# Designing a minibinder for DNA recombination-mediator protein A

The target is DNA recombination-mediator protein A: MKRIGVTGHRSIPDEALGHVRDGLRAVLREHEGPLEALSSLAEGADQLFAAIALECGADLTVVIPSGDYEDRFEDPGALAGYRRLKGRASQEIRLAFARSTDEAYYAAGTYIADSCDRLVAVWDGLPARGHGGTAEIVAYARALGKPVTVVWREGAARD

The starting minibinder is: SALRRLAARLRRRIREAVEEEVERIARRQRRAARRAGRGTRRARRRRRRAKRIIVLKFPFLRRLEALYERLLRVQRLLQ

Predicted complex (target, then binder):
Amino acid sequence: MKRIGVTGHRSIPDEALGHVRDGLRAVLREHEGPLEALSSLAEGADQLFAAIALECGADLTVVIPSGDYEDRFEDPGALAGYRRLKGRASQEIRLAFARSTDEAYYAAGTYIADSCDRLVAVWDGLPARGHGGTAEIVAYARALGKPVTVVWREGAARD
Amino acid sequence: SALRRLAARLRRRIREAVEEEVERIARRQRRAARRAGRGTRRARRRRRRAKRIIVLKFPFLRRLEALYERLLRVQRLLQ
Repeated sequence: MKRIGVTGHRSIPDEALGHVRDGLRAVLREHEGPLEALSSLAEGADQLFAAIALECGADLTVVIPSGDYEDRFEDPGALAGYRRLKGRASQEIRLAFARSTDEAYYAAGTYIADSCDRLVAVWDGLPARGHGGTAEIVAYARALGKPVTVVWREGAARD
Repeated sequence: SALRRLAARLRRRIREAVEEEVERIARRQRRAARRAGRGTRRARRRRRRAKRIIVLKFPFLRRLEALYERLLRVQRLLQ
């Protein structure tokens, strides 16, 4: 079983979306055997990755950072997507944080990086601003010695 | 060097701790499900189809965070 985890931005500009989708598909199709995808199903990269992974026949593991996580989905479409994808998951890893804090998000991101054989990062390559973001999880995974595949359209600005 | 070997040991320990905790909880859940559903074919089929849910508690999460912190400190010294 190969395990592929995701980290990435919650907002993907329209101009990057096609490139990101194609890159995620390419990474997920590299392996022809059993595949496990790990995602927290946050809006943006996490949900896009999970949807494509399921299309590729992967088992989905959802890493839920906190008990109030659903309350943090402000967009009804994003909440509906979260629930739909979670319903298709074969496993949930629930971290026993009561609230959605930066600490809970970091714990979820590092859990994914620890558990995966490869991390896919939907990430513009810019430095972290100092809390729980995509750049921080990428730095953690690289320090851990995990392969990180960055998927982003060159020159596209993050919103 | 000794720092690189220490960092490698800490990385392995972190990975092993996470894998062991998840598997330990899963084994416990399988044993509990067998006790609750003993004797019926329907109950056994339900267990096989059920989504696997693993809850990682604060004591484990705190220990794991401490190990991560140590690894990060060692790796900064290597930089």

Every structure and outcome here is a computed prediction, and no binding has been measured.

## The strand pairing and the flanking helices

Step 1 mutates arginine 52 to glutamine in the binder's strand. Modelled with the target, this variant is seemingly a far stronger binder, and it becomes the incumbent, the design on which further mutations are made. Both residues form backbone hydrogen bonds with target Ser90 and Glu92 and also bond to Gln91. Elsewhere, binder Tyr68 trades target Thr110 for Ala143. Shedding a charge from an arginine-rich stretch may help, but the local contacts do not explain the gain.

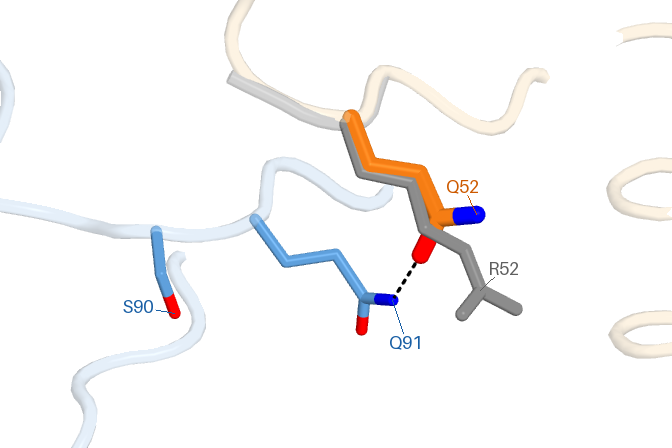
Arginine 52 (gray) to glutamine (orange), with target Ser90 and Gln91 in blue. Each close-up shows one of several predicted models, with close polar atoms joined by dashes; the discussion ignores those that don't recur across predictions.

Step 2 mutates leucine 72 to arginine in the binder's third helix. According to the prediction, this makes the binder worse at holding the target, so the incumbent stays. The leucine has no stable partner, whereas the arginine meets target Tyr106 and forms a salt bridge with Glu136. The cost may lie elsewhere: binder Arg11 loses its hydrogen bond to the backbone of target Ala143, Tyr68 leaves the same alanine, and Ile14 leaves target Asp114.

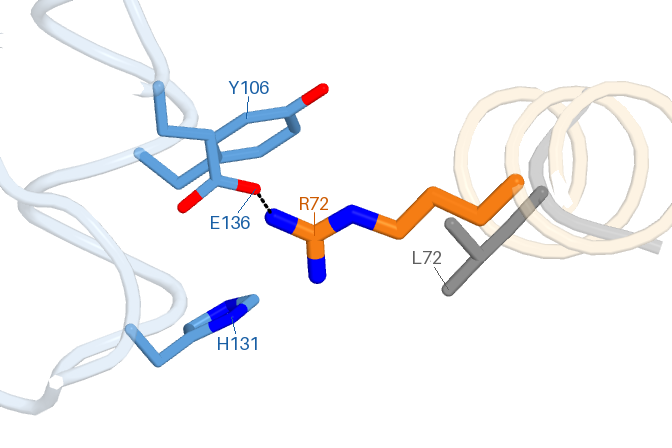
Leucine 72 to arginine near target Tyr106, His131 and Glu136, with the old binder superposed on the new pose.

Step 3 combines arginine 11 to isoleucine and arginine 15 to asparagine in the first helix, leucine 56 to glutamate in the strand, and tyrosine 68 to valine in the third helix. Against the incumbent, the set sharply lowers predicted affinity and is dropped. No reliable complex emerges. Burying a charge where Leu56 meets target Ile93, Leu95 and Tyr111 is plausibly costly, though no single mutation can be blamed.

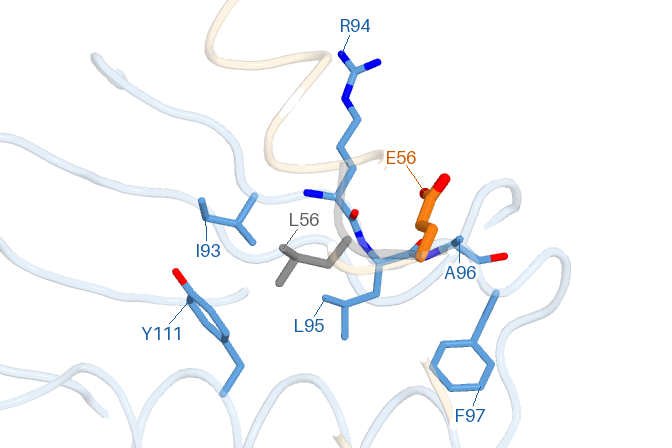
Leucine 56 to glutamate, superposed on the earlier pose, near target Ile93, Leu95 and Tyr111.

## The hydrophobic patch around target Phe97

Step 4 mutates leucine 61 to valine in the third helix. Given this change, the model expects greatly diminished binding, and leucine stays. Leu61 rests against target Leu95 and Phe97, while valine keeps no lasting contact, probably because it is one carbon shorter. Binder Gln52 also loses its hydrogen bond to target Gln91.

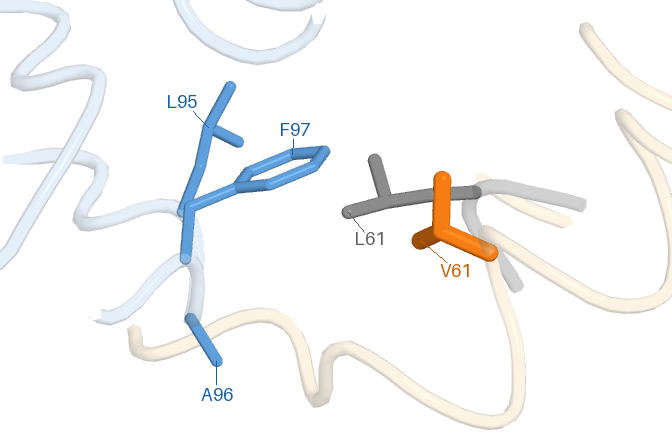
Leucine 61 to valine, with target Leu95, Ala96 and Phe97.

Step 5 mutates phenylalanine 58 to tyrosine, early in the same helix. The modelled variant appears to be a much weaker binder and is set aside. Phenylalanine lies against target Ala96 and Phe97, but tyrosine only grazes Ala96, suggesting that its hydroxyl suits this nonpolar patch poorly. Binder Glu65 also comes near target Glu103, a like charge.

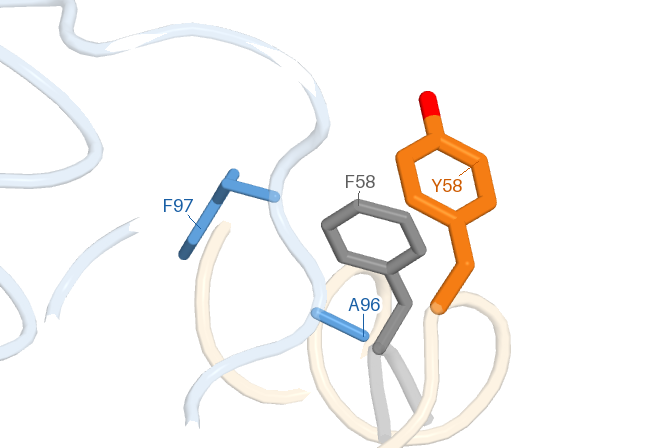
Phenylalanine 58 to tyrosine, with target Ala96 and Phe97.

## The target helices at Asp114 and Ala143

Step 6 mutates arginine 15 to alanine. The prediction makes this binder far worse at holding the target, and the incumbent stands. Arginine has no consistent partner, while alanine settles against target Asp114. Meanwhile, binder Tyr68 loses contact with target Ala143, and binder Gln75 loses its hydrogen bond there. A closer approach by the first helix may unseat the third.

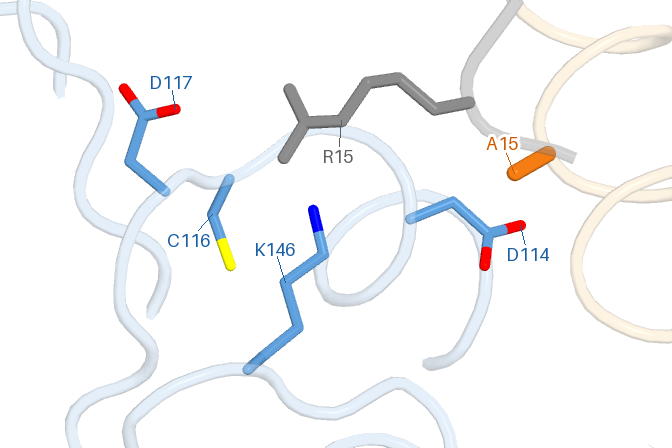
Arginine 15 to alanine, with target Asp114, Asp117 and Lys146.

Step 7 mutates tyrosine 68 to methionine. With the incumbent as the baseline, computed affinity falls steeply, so tyrosine is kept. The ring spans target Tyr140 and Ala143, whereas methionine holds only Tyr140, and binder Arg11 loses its bond to the Ala143 backbone. In this sequence, the rigid ring may help keep both binder helices seated.

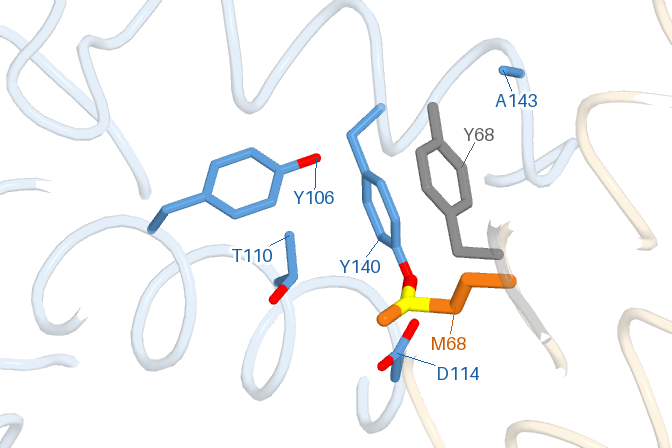
Tyrosine 68 to methionine, with target Asp114, Tyr140 and Ala143.

## The centre and the rims of the interface

Step 8 mutates leucine 56 to phenylalanine. Binding is expected to be severely diminished, and the mutation is discarded. Leucine fits among target Ile93, Leu95 and Tyr111 while its backbone pairs with Arg94 and Ala96. With phenylalanine, the binder cannot be placed with confidence. The ring is probably too bulky for a site where backbone pairing leaves little freedom to shift.

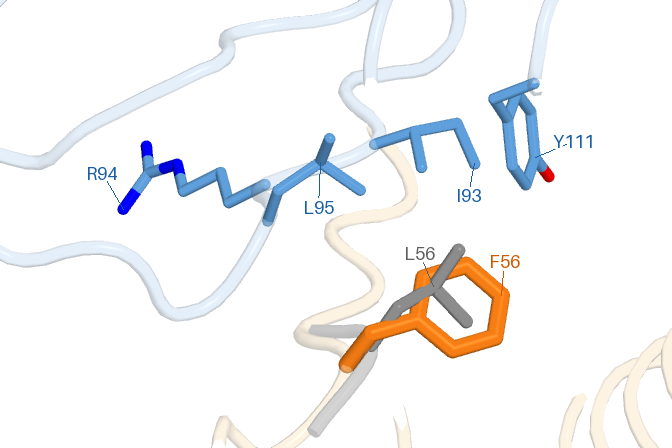
Leucine 56 to phenylalanine, with target Ile93, Leu95 and Tyr111.

Step 9 mutates glutamine 75 to phenylalanine, late in the third helix. As modelled, the variant seems a far weaker binder and is not kept. Glutamine touches target Ala143 and hydrogen-bonds to its backbone, which a phenyl ring cannot do. That loss may matter, but the variant's placement is too uncertain to show new contacts.

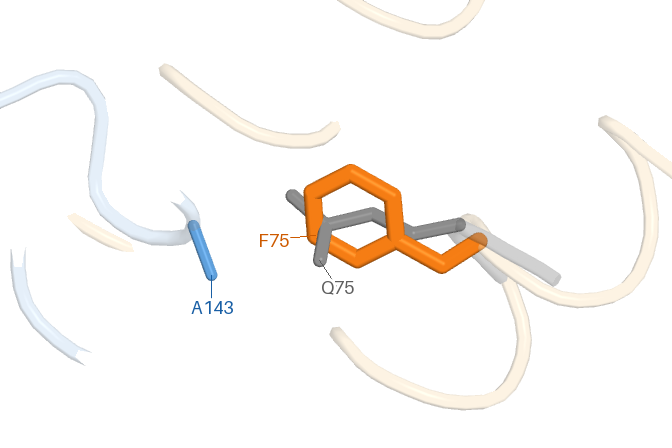
Glutamine 75 to phenylalanine, superposed on the earlier pose, beside target Ala143.

Step 10 combines lysine 51 to valine, glutamine 52 to histidine, leucine 56 to isoleucine and tyrosine 68 to phenylalanine. Together they are predicted to make the binder much worse at holding the target, and none is retained. There is no dependable complex to inspect. Valine cannot reproduce the lysine's salt bridge with target Glu92, and isoleucine branches differently from leucine, but their effects cannot be separated from the others.

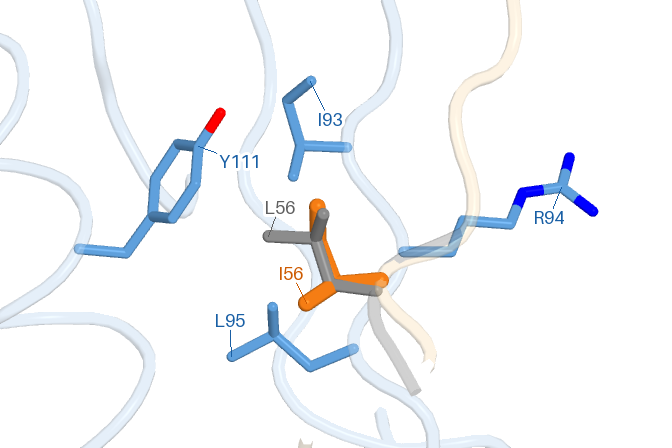
Leucine 56 to isoleucine, with target Ile93, Leu95 and Tyr111.

Step 11 mutates leucine 56 to tyrosine. Relative to the incumbent, predicted affinity drops sharply, and leucine remains. Its fit against target Ile93, Leu95 and Tyr111 gives way to no well-defined binding mode. As phenylalanine behaves likewise, ring size is a likelier cause than the hydroxyl.

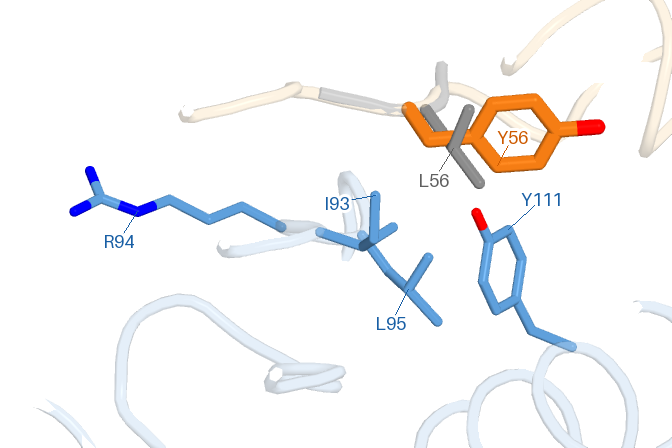
Leucine 56 to tyrosine, with target Ile93, Leu95 and Tyr111.

Step 12 mutates lysine 51 to tyrosine in the loop before the strand. The model expects much diminished binding, so lysine stays. It runs along target residues Ala89 to Glu92, hydrogen-bonds to the Lys86 backbone and pairs its charge with Glu92. The variant finds no convincing position, perhaps because tyrosine offers neither the charge nor the flexibility.

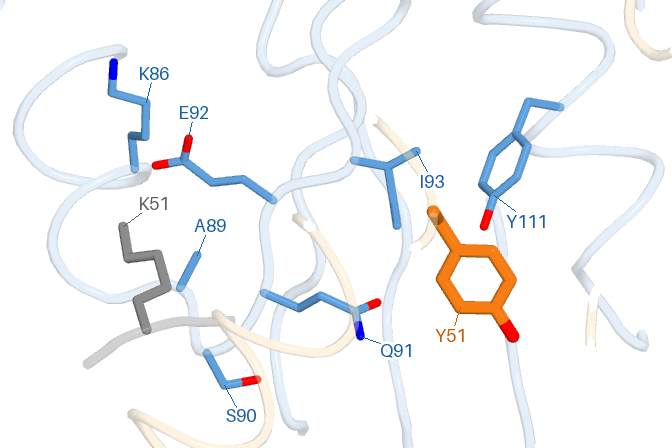
Lysine 51 to tyrosine, superposed on the earlier pose, near target Lys86, Ala89 and Glu92.

## The binder helices facing target Asp114

Step 13 combines arginine 15 to alanine and glutamate 19 to proline in the first helix with leucine 64 to methionine and leucine 72 to arginine in the third. The modelled variant is seemingly a stronger binder and becomes the incumbent, carrying all four forward. Met64 rests on target Asp114, which leucine only brushed. Ala15 and Arg72, at positions previously without stable partners, skim target Asp114 and Ala143 respectively, and Pro19 gives up the glutamate's faint contact with target Arg3. Binder Val18 gains target Ser115, and binder Tyr68 gains target Leu144.

Ala15 and Arg72 are each unfavorable alone, so the surrounding sequence seems to matter. Methionine's reach, or proline's tendency to bend a helix, might reseat the binder, but neither is tested separately.

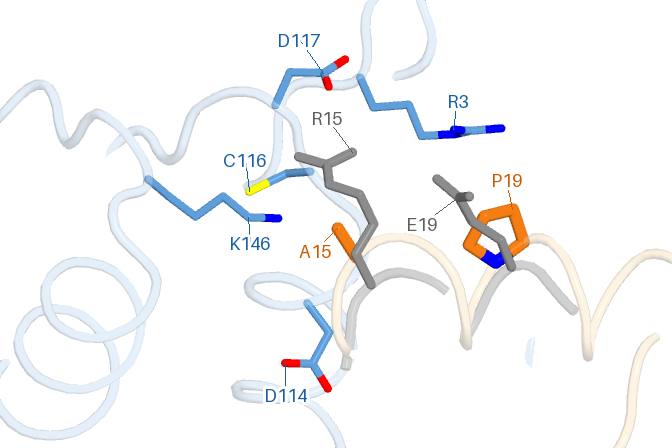
Arginine 15 to alanine and glutamate 19 to proline, with target Arg3, Asp114 and Asp117.

## The strand beside target Arg94

Step 14 mutates valine 55 to glutamate. According to the prediction, the binder becomes far worse at holding the target, and valine is kept. Valine makes only glancing contact with target Arg94. Glutamate could in principle pair with that arginine, yet no credible complex forms. The contacts do not explain this, though valine's preference for strand geometry may contribute.

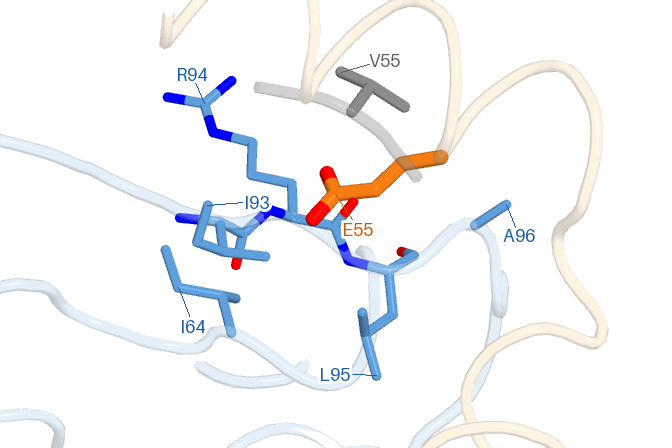
Valine 55 to glutamate, superposed on the earlier pose, near target Ile93, Arg94 and Leu95.

Step 15 combines arginine 11 to histidine, isoleucine 53 to glutamate, isoleucine 54 to glutamine and phenylalanine 58 to methionine. Computed affinity falls far below the incumbent's, and the set is dropped. In the incumbent, Arg11 bonds to the backbone of target Ala143 and Leu144, the isoleucines lie against target Arg94 and Ile93, and Phe58 covers target Ala96 and Phe97. The variant has no trustworthy placement, possibly because several anchors change at once.

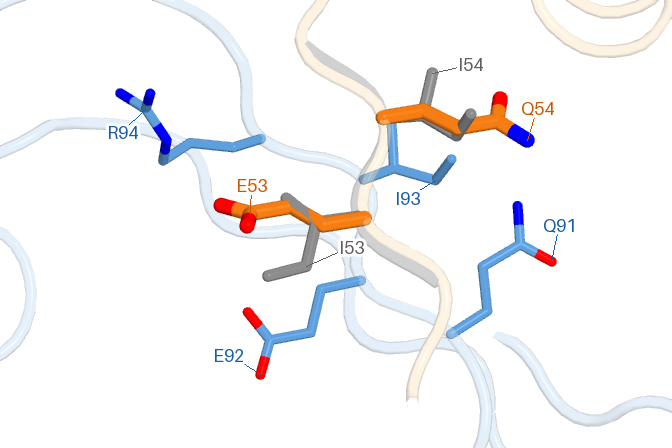
Isoleucine 54 to glutamine and isoleucine 53 to glutamate, with target Gln91 through Arg94.

## The helical face around target Leu144

Step 16 combines isoleucine 14 to valine, alanine 17 to methionine, phenylalanine 58 to alanine and tyrosine 68 to methionine. Expected binding is greatly diminished, and the incumbent stands. Ile14 sits against target Asp114 and Leu144, but valine only grazes Asp114 and Tyr140. Ala58 scarcely reaches target Ala96, and position 17 remains without a partner. Met68 moves from the target's Tyr140 region to Tyr106, Ala107 and Thr110, suggesting that the combined changes shift the third helix.

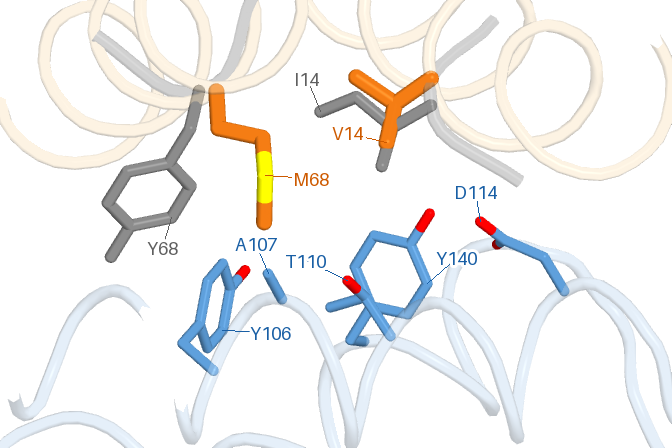
Tyrosine 68 to methionine and isoleucine 14 to valine near target Tyr106, Thr110 and Asp114, with the old binder superposed on the new pose.

Step 17 mutates isoleucine 14 to valine alone, in the first helix. In the modelled complex this appears a much weaker binder, so isoleucine stays. Valine holds neither target Asp114 nor Leu144. Binder Arg11 also loses its bond to target Ala143, and binder Val18 and Tyr68 lose the contacts gained in step 13. A single methyl group seems to support a wider network.

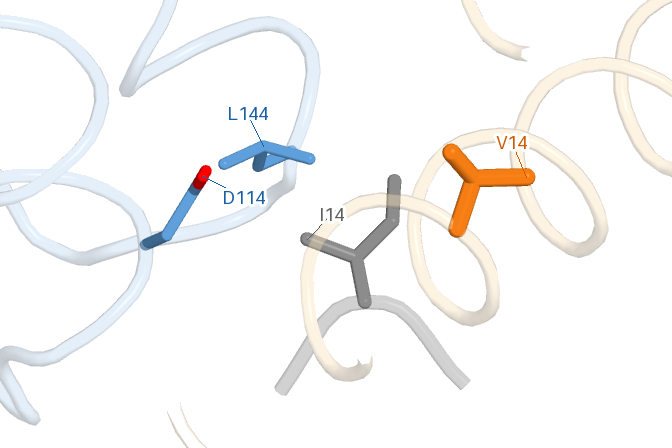
Isoleucine 14 to valine, with target Asp114 and Leu144.

Step 18 mutates glutamate 69 to arginine in the third helix. The prediction leaves the binder about as good at holding the target, and the incumbent is unchanged. Neither side chain engages the target, which probably explains why reversing the charge is tolerated, although binder Tyr68 and Leu71 slip off target Leu144.

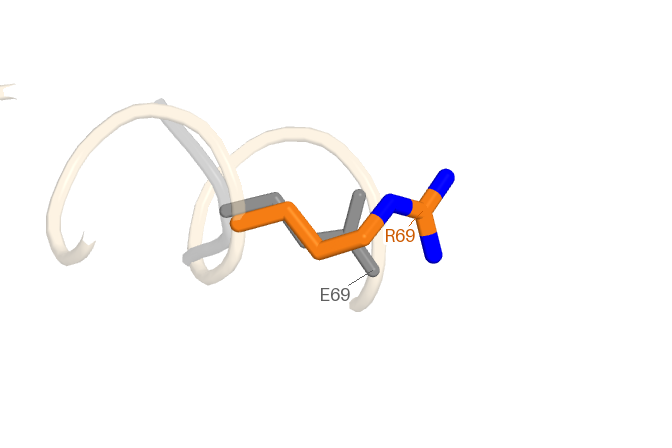
Glutamate 69 to arginine, with no target residue near enough to draw.

Step 19 mutates tyrosine 68 to methionine in the present incumbent. Predicted affinity stays near baseline, and tyrosine is retained. Methionine keeps target Tyr140 and Leu144 while giving up Ala143. Unlike in step 7, binder Arg11 keeps its hydrogen bonding, so the helices may depend less on the ring after the mutations of step 13.

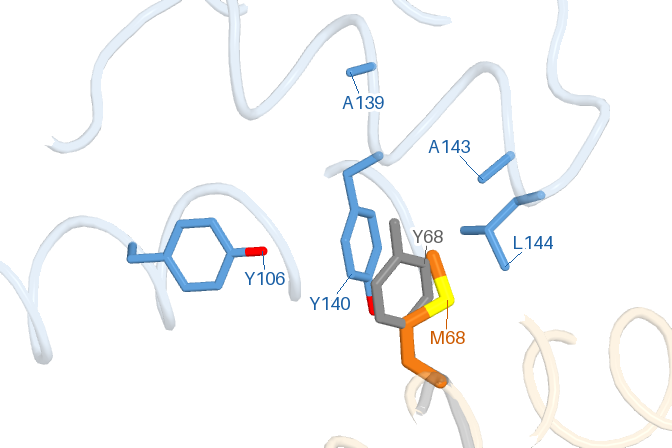
Tyrosine 68 to methionine, with target Tyr140, Ala143 and Leu144.

## The interface as a whole

The best design carries the mutations of steps 1 and 13 and is predicted to bind far better than the starting one: SALRRLAARLRRRIAEAVPEEVERIARRQRRAARRAGRGTRRARRRRRRAKQIIVLKFPFLRRMEALYERLRRVQRLLQ

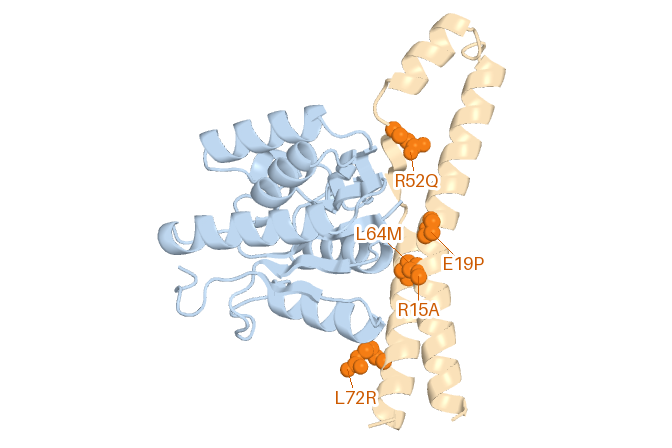
The final complex, with the target pale blue, the binder pale orange and side chains that differ from the start as orange spheres.

The predictions favor a binder strand that pairs its backbone with target Ser90 through Ala96. It does best with lysine at 51 leading into it, glutamine rather than arginine at 52, branched nonpolar residues at 53 to 55, and leucine at 56. Nearby, binder Phe58 and Leu61 cover the patch from target Leu95 to Phe97.

Against the target's helices, the predictions favor hydrogen-bond donors, binder Arg11 and Gln75, for the backbone around target Ala143, and the full length of binder Ile14 against target Asp114 and Leu144. Tyrosine is the safer choice at 68, since methionine matches it in only one background. Binder Ala15, Pro19, Met64 and Arg72 are supported only as a group.

The predictions argue against aromatic rings at binder positions 51, 56 and 75, glutamate at 55, an added hydroxyl at 58, and shortening 14 or 61 to valine.